# A nanobody against a RelE/ParE family toxin

A lone tryptophan sits on a strand at an otherwise helical site on this target, a type II toxin-antitoxin system RelE/ParE family toxin from a Spirochaetaceae bacterium. The binder was a nanobody (VHH) of 114 residues. All structures here were modelled, and every effect on binding was computed rather than measured.

Target sequence: MIRIIWSTIAAQDLDDIVSWILDNHSTRQAESFVNTIDAEVQQLLQQPQSGRVIPELERQNITKYHELVLPPWRLFYTIDSDQVLIHAVIDGKRNIEDVLLRRNIR

Starting nanobody sequence: QVQLVESGGGLVQAEGSLRLSCLVSGDVPFILVMGWYRQAPGKQREFVARIGLFGNTKYADSVRGRFTISKDNSKKTLYLQMGSLQPEDTAVYYCRLESGETYWGQGTQVTVSS

Structure prediction before any mutation:
Amino acid sequence: MIRIIWSTIAAQDLDDIVSWILDNHSTRQAESFVNTIDAEVQQLLQQPQSGRVIPELERQNITKYHELVLPPWRLFYTIDSDQVLIHAVIDGKRNIEDVLLRRNIR
Amino acid sequence: QVQLVESGGGLVQAEGSLRLSCLVSGDVPFILVMGWYRQAPGKQREFVARIGLFGNTKYADSVRGRFTISKDNSKKTLYLQMGSLQPEDTAVYYCRLESGETYWGQGTQVTVSS
Repeated sequence: MIRIIWSTIAAQDLDDIVSWILDNHSTRQAESFVNTIDAEVQQLLQQPQSGRVIPELERQNITKYHELVLPPWRLFYTIDSDQVLIHAVIDGKRNIEDVLLRRNIR
Repeated sequence: QVQLVESGGGLVQAEGSLRLSCLVSGDVPFILVMGWYRQAPGKQREFVARIGLFGNTKYADSVRGRFTISKDNSKKTLYLQMGSLQPEDTAVYYCRLESGETYWGQGTQVTVSS
């Protein structure tokens, strides 16, 4: 049975994004974002491999990191046996390698 | 339909403590963010603390280390534990809820005497 695990930092990313949308847009847009994230992440329960390998890392022959692309956001995860570990939800303009290194994501 | 009712305010001496509660009643589908704001006389309402969907907390710099926000989802209640209270903490404290729309409570008065 696949389990979805949010790292503490990824959960913080999500709360930060929701707060930003609430401050700059609307409650309905924040709710829409959360529902979209939830729906996309739930698909990983059936197809954990469905997110693409992160292209920046694939070019370096690093293939264990997957992503869901939800513009303008990118959600990064890995698969470990029966666990999907969500490591980050970040703005797609950010340097993914810097984010992974700063958060000690392996 | 959704109502927020604050309680726990009152008069307290400096360096004292209070615990505010905010009961959420009505049909609330899910809660994105809950928080506390305060408004002193003649000033704009200011952020105090918030707790997100996943339980992550944020605090205004002026209260960090002294106040603790928490929630009990089974009781639909938000809390603010206020310690080391000072006269400048005197204000009406408001509960805020984001769930489909933004909801505010009517506020509870906190008065800190020296």

Residues are numbered sequentially along each chain, without an antibody numbering scheme. Every mutation was made in the nanobody, and each variant was built on and compared with the baseline, the best design up to that point. The first baseline was the starting sequence, which could not be placed on the toxin with confidence.

## 1. L53T

L53T, in CDR2, was predicted to impair binding. The mutation exchanged a hydrophobic side chain for a smaller one bearing a hydroxyl. Neither version had a reliable pose, so the loss could not be traced to a contact, and leucine was retained.

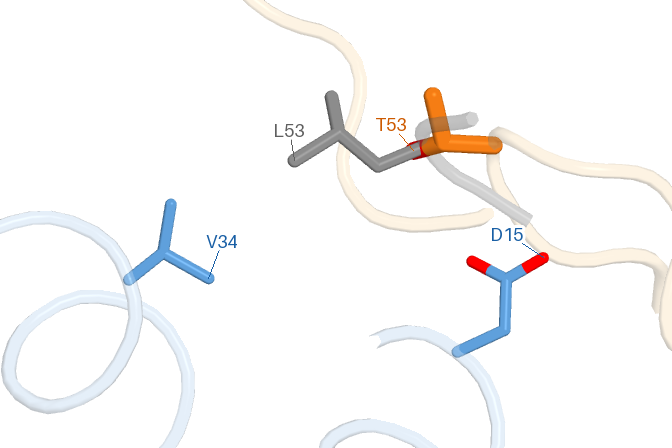
L53T is shown near target D15 and V34, with the old side chain in gray, the new one in orange and target residues in blue. These views use one predicted model apiece and draw its polar contacts as dashes; only those that persist from model to model count as bonds in the text.

## 2. K58S

With K58S, also in CDR2, predicted affinity decreased. Serine removed both the reach and the positive charge of lysine, either of which might matter near an acidic surface. The placement of the nanobody remained too uncertain to support an explanation, and the baseline was unchanged.

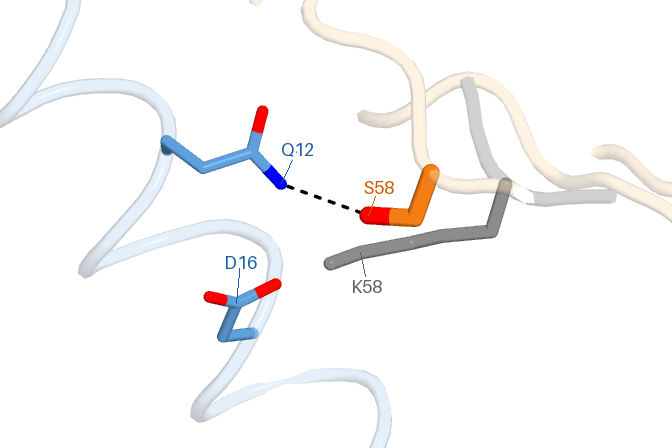
K58S is shown with target Q12 and D16.

## 3. G100D

The CDR3 mutation G100D left predicted binding essentially unchanged. Where the glycine had no dependable contacts to compare, the aspartate formed a hydrogen bond to target T27. That bond used the nanobody backbone, so it was no evidence that a carboxylate was needed. The mutation was not carried forward.

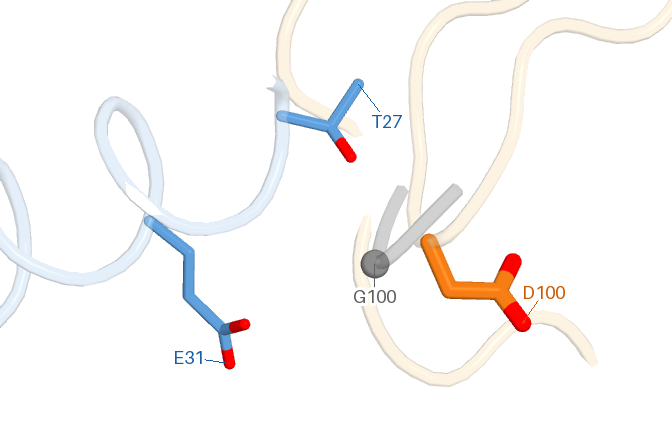
G100D is shown with target T27 and E31.

## 4. L32D

L32D, in CDR1, was predicted to be harmful. Aspartate is costly to strip of water and replaces leucine poorly wherever nonpolar packing is required. With no trustworthy pose before or after, this was only a possible reason. Leucine stayed.

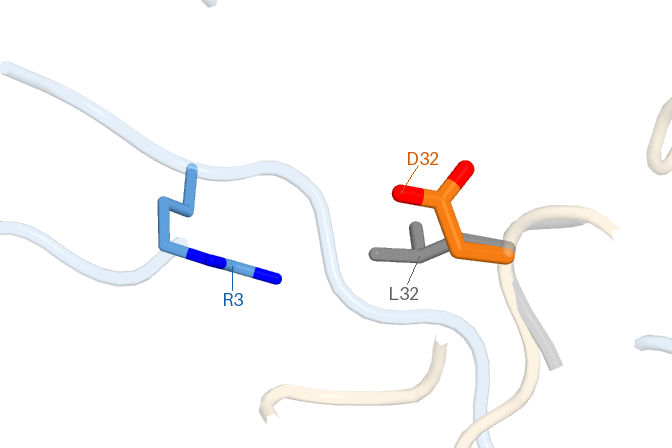
L32D is shown with target R3, with the old binder laid onto the new pose.

## 5. G55Q and K58Q

Together, the CDR2 mutations G55Q and K58Q were predicted to be harmless, though they brought no gain. One added a polar side chain, while the other removed a charge but kept much of the length of lysine. The pose was still unresolved, and the two effects could not be separated. Neither mutation was adopted.

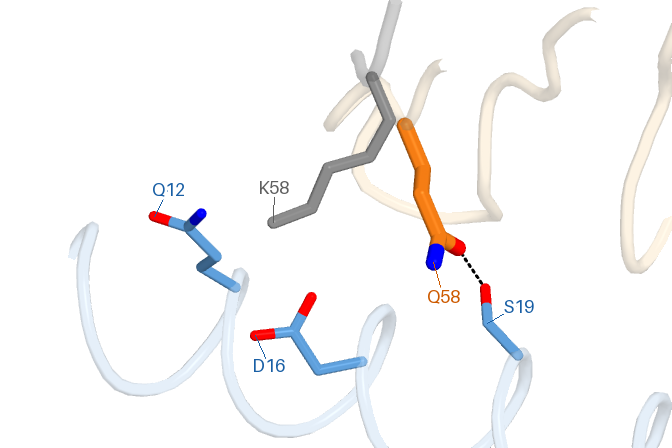
K58Q is shown with target Q12, D16 and S19.

## 6. V33E

V33E, in CDR1, was predicted to boost binding greatly. The valine design had lacked a credible pose, whereas E33 hydrogen-bonded to target S19 and packed against target L22.

Glutamate can serve such a pair of neighbors well, because its carboxylate accepts a hydrogen bond while its methylene groups lie against a hydrophobic side chain. This combination may have fixed the position of the nanobody on the helical surface. The variant became the baseline.

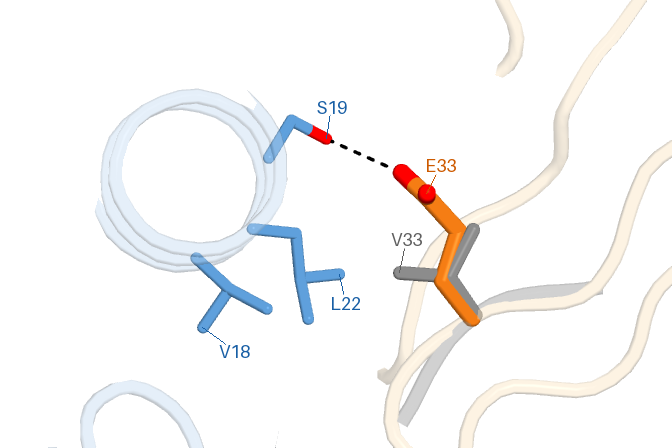
V33E is shown with target V18, S19 and L22.

## 7. E98L

Predicted affinity decreased sharply with E98L in CDR3. In the baseline, E98 had rested against target L22 and hydrogen-bonded to target T27. After the mutation, the nanobody could no longer be placed reliably.

Leucine might have supplied packing, but its side chain cannot form a hydrogen bond. The polar link to T27 therefore seemed important for holding the complex together, and glutamate was kept.

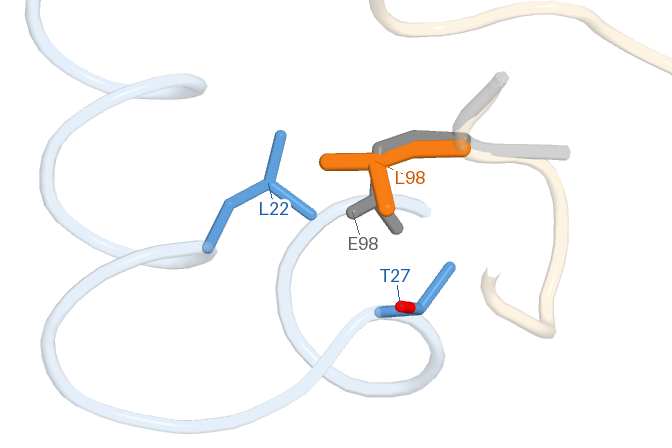
E98L is shown with target L22 and T27, with the variant laid onto the earlier design's pose.

## 8. G52M

G52M, in CDR2, was predicted to diminish binding severely. The glycine had only grazed target D15, while methionine packed against target D15, V18 and S19. Elsewhere, however, nanobody E33 lost its hydrogen bond to target S19, and nanobody K58 lost a salt bridge with target D16.

The added bulk probably crowded a close approach between the proteins, gaining local contact at the expense of neighboring polar interactions. Glycine remained in the baseline.

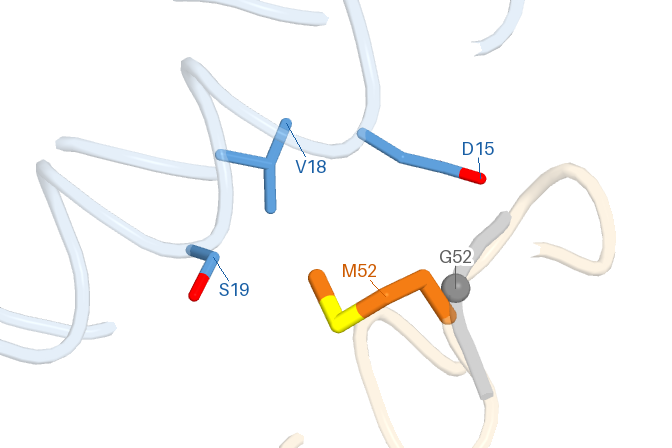
G52M is shown with target D15, V18 and S19.

## 9. N56T

Predicted binding was improved by N56T in CDR2. The asparagine had packed against target Q12 and D15, hydrogen-bonded to D15 through both side chain and backbone, and formed a further bond to the backbone of target A11. Threonine preserved all of this except the bond to A11.

The contacts alone did not account for the gain. A short, branched side chain may have steadied the loop while still offering a hydroxyl to D15. N56T was carried forward.

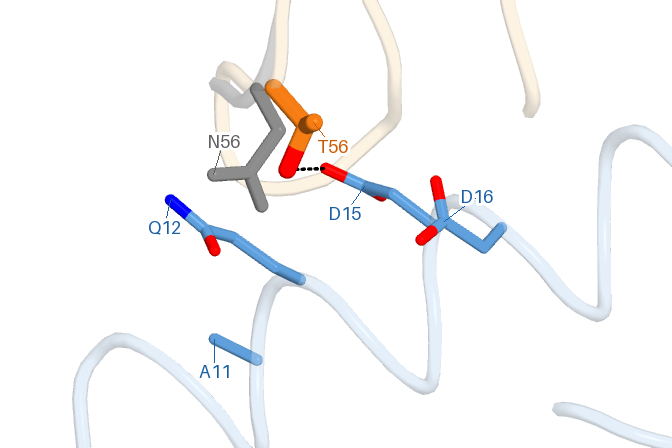
N56T is shown with target A11, Q12, D15 and D16.

## 10. L32Y

The CDR1 mutation L32Y was predicted to impair binding heavily. Leucine had nestled against target V18, A30 and E31, but tyrosine lay against target L22 instead, and the pose shifted. Nanobody F30 gained packing with target T27, A30 and E31. Meanwhile, nanobody E33 lost its hold on target S19 and L22, and nanobody R50 lost a salt bridge with target D23.

The aromatic ring was apparently too large for the space leucine had occupied, and the new packing did not compensate. The variant was set aside.

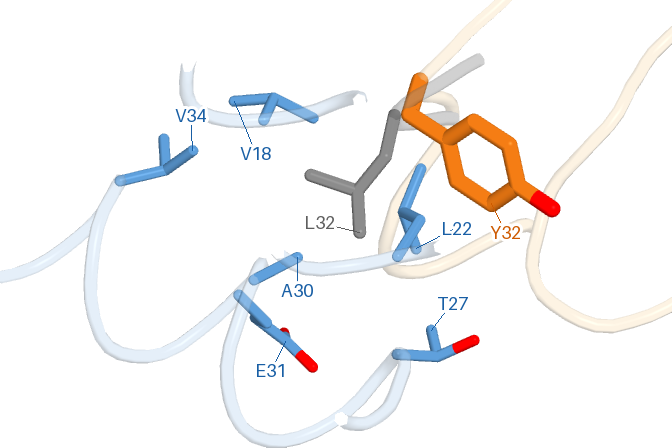
L32Y is shown with target V18, L22, T27, A30, E31 and V34.

## 11. T102D

With T102D in CDR3, predicted binding was greatly reduced. The threonine had hydrogen-bonded to target T27, whereas aspartate made no lasting contact with the toxin. Nanobody L32 gained packing with target L22 and nanobody R50 gained a hydrogen bond to target S19, but nanobody T56 lost its packing with target Q12.

A hydroxyl can donate or accept a hydrogen bond, while a carboxylate can only accept. That difference, or an extra negative charge near nanobody E98, may have disrupted the contact with T27. Threonine was retained.

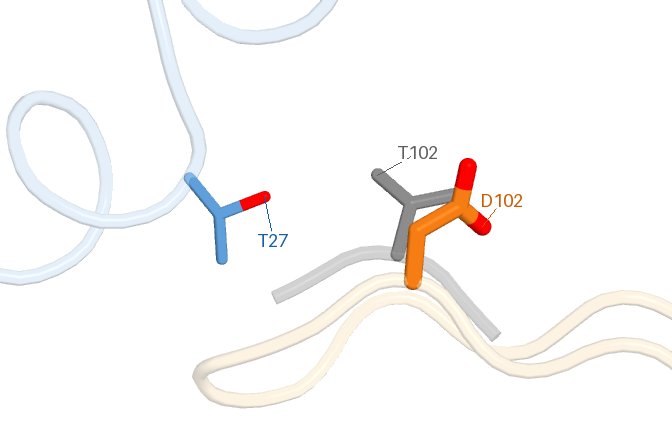
T102D is shown with target T27.

## 12. F54W and T56V

The CDR2 pair F54W and T56V was predicted to be very harmful. F54 had packed against target A11, L14 and D15, and tryptophan kept only the latter two. Valine preserved the packing of T56 against target Q12 and D15 but lost its side-chain hydrogen bond to D15. Both positions kept their backbone bonds to D15, and nanobody F30 gained contact with target E31.

Valine resembles threonine in shape but lacks the hydroxyl, so it may have left D15 less well satisfied. The larger ring at 54 may also have fitted poorly. Neither mutation could be blamed alone, and both were dropped.

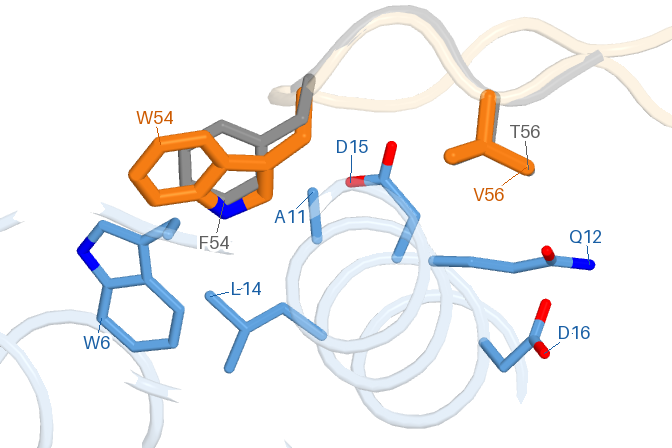
F54W and T56V are shown with target W6, A11, Q12, L14, D15 and D16.

## 13. F30R

Predicted affinity increased with F30R in CDR1. Phenylalanine had packed against target V34. Arginine kept that contact and added a salt bridge with target D38, while nanobody L32 also came to rest against V34.

The long aliphatic stem of arginine could evidently stand in for the ring, leaving its charged tip to reach an acidic residue farther along the helix. The variant became the baseline.

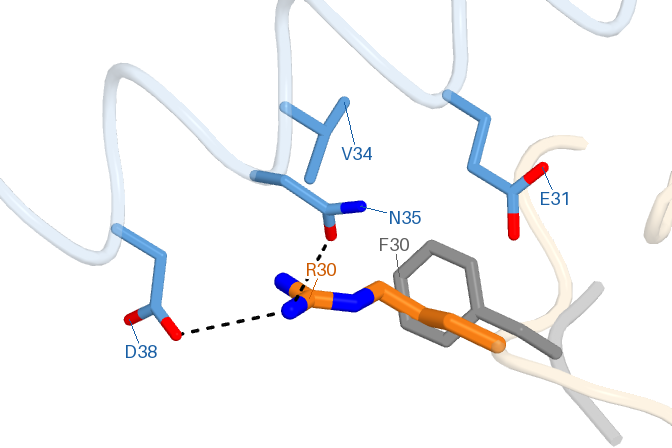
F30R is shown with target E31, V34, N35 and D38.

## 14. G100D

On the baseline containing R30, the CDR3 mutation G100D again left predicted binding about the same. Glycine and aspartate alike only brushed target T27 and E31. The position seemed peripheral enough to tolerate a charge without profiting from it, and glycine was kept.

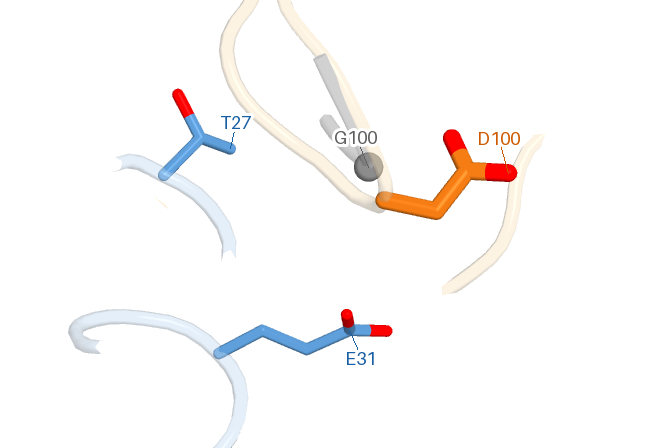
G100D is shown with target T27 and E31.

## 15. L32Y

Introduced into the same baseline, L32Y in CDR1 was predicted to diminish binding. Leucine had packed against target A30, E31 and V34, and tyrosine kept the last two but lost A30.

The penalty was smaller than in variant 10 but pointed the same way. Together with the less informative L32D result, it suggested a preference for a moderately sized aliphatic side chain. The baseline did not change.

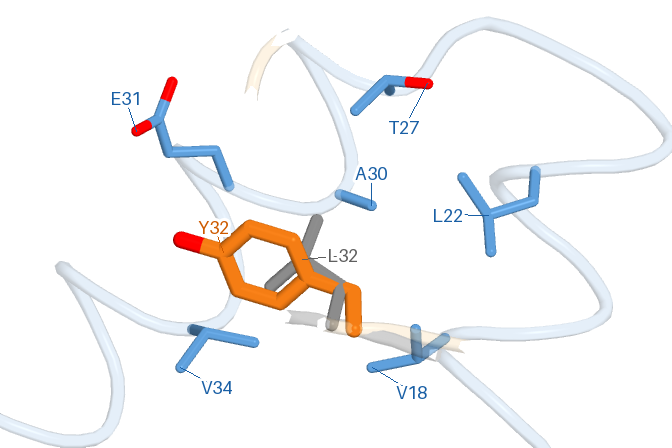
L32Y is shown with target V18, L22, T27, A30, E31 and V34.

## 16. I31V and F54M

I31V in CDR1 and F54M in CDR2 were together predicted to improve binding. Nanobody position 31 made no persistent target contact with either side chain. Methionine kept the packing of F54 against target A11, L14 and D15 and its backbone bond to D15, and it also reached target W6. Nanobody R50 switched its salt bridge from target D23 to D16, while nanobody L53 and T56 gained packing with target V34 and A11, respectively.

A flexible thioether may have followed this surface better than a rigid ring. The contacts made F54M the likelier contributor, but it was never tested alone, and I31V could have influenced the shape of CDR1. Both were carried forward.

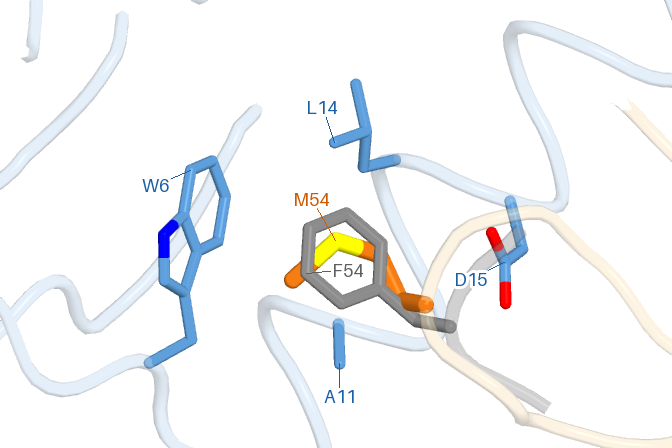
F54M is shown with target W6, A11, L14 and D15.

## The final design

Variant 16 was the best design overall, carrying F30R, I31V, V33E, F54M and N56T. Its interface was modelled with confidence, and its predicted binding was greatly improved over that of the starting nanobody.

Final nanobody sequence: QVQLVESGGGLVQAEGSLRLSCLVSGDVPRVLEMGWYRQAPGKQREFVARIGLMGTTKYADSVRGRFTISKDNSKKTLYLQMGSLQPEDTAVYYCRLESGETYWGQGTQVTVSS

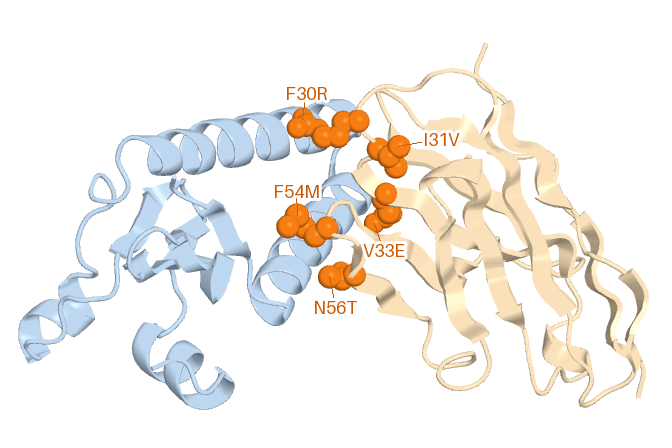
The final complex is shown with the target in pale blue, the binder in pale orange and the side chains that differ from the start as orange spheres.

## What the target wants from a binder

The predictions favored a CDR2 that gathered hydrogen bonds around target D15, using the backbones of L53, M54 and T56 and the hydroxyl of T56. Glycine at nanobody position 52 appeared to leave the necessary room, and a flexible hydrophobic side chain at 54 covered target W6, A11 and L14. Nanobody R50 supplied a positive charge for target D16 and a hydrogen bond to target S19.

In CDR1 and CDR3, the predictions favored long side chains that could both pack and make polar contacts. Nanobody E33 linked target S19 and L22, and E98 linked target L22 and T27, with the hydroxyl of nanobody T102 also engaging T27. Nanobody R30 lay against target V34 and met N35 and D38 through polar contacts. Leucine suited position 32, against target L22, A30 and E31.

The predictions disfavored bulk at nanobody position 52, tyrosine or aspartate at 32, leucine at 98, aspartate at 102, and tryptophan at 54 combined with valine at 56. Threonine at 53 and serine at 58 also fared poorly, though without a reliable pose. Added packing was not favored when it came at the cost of the hydrogen bonds and salt bridges around it.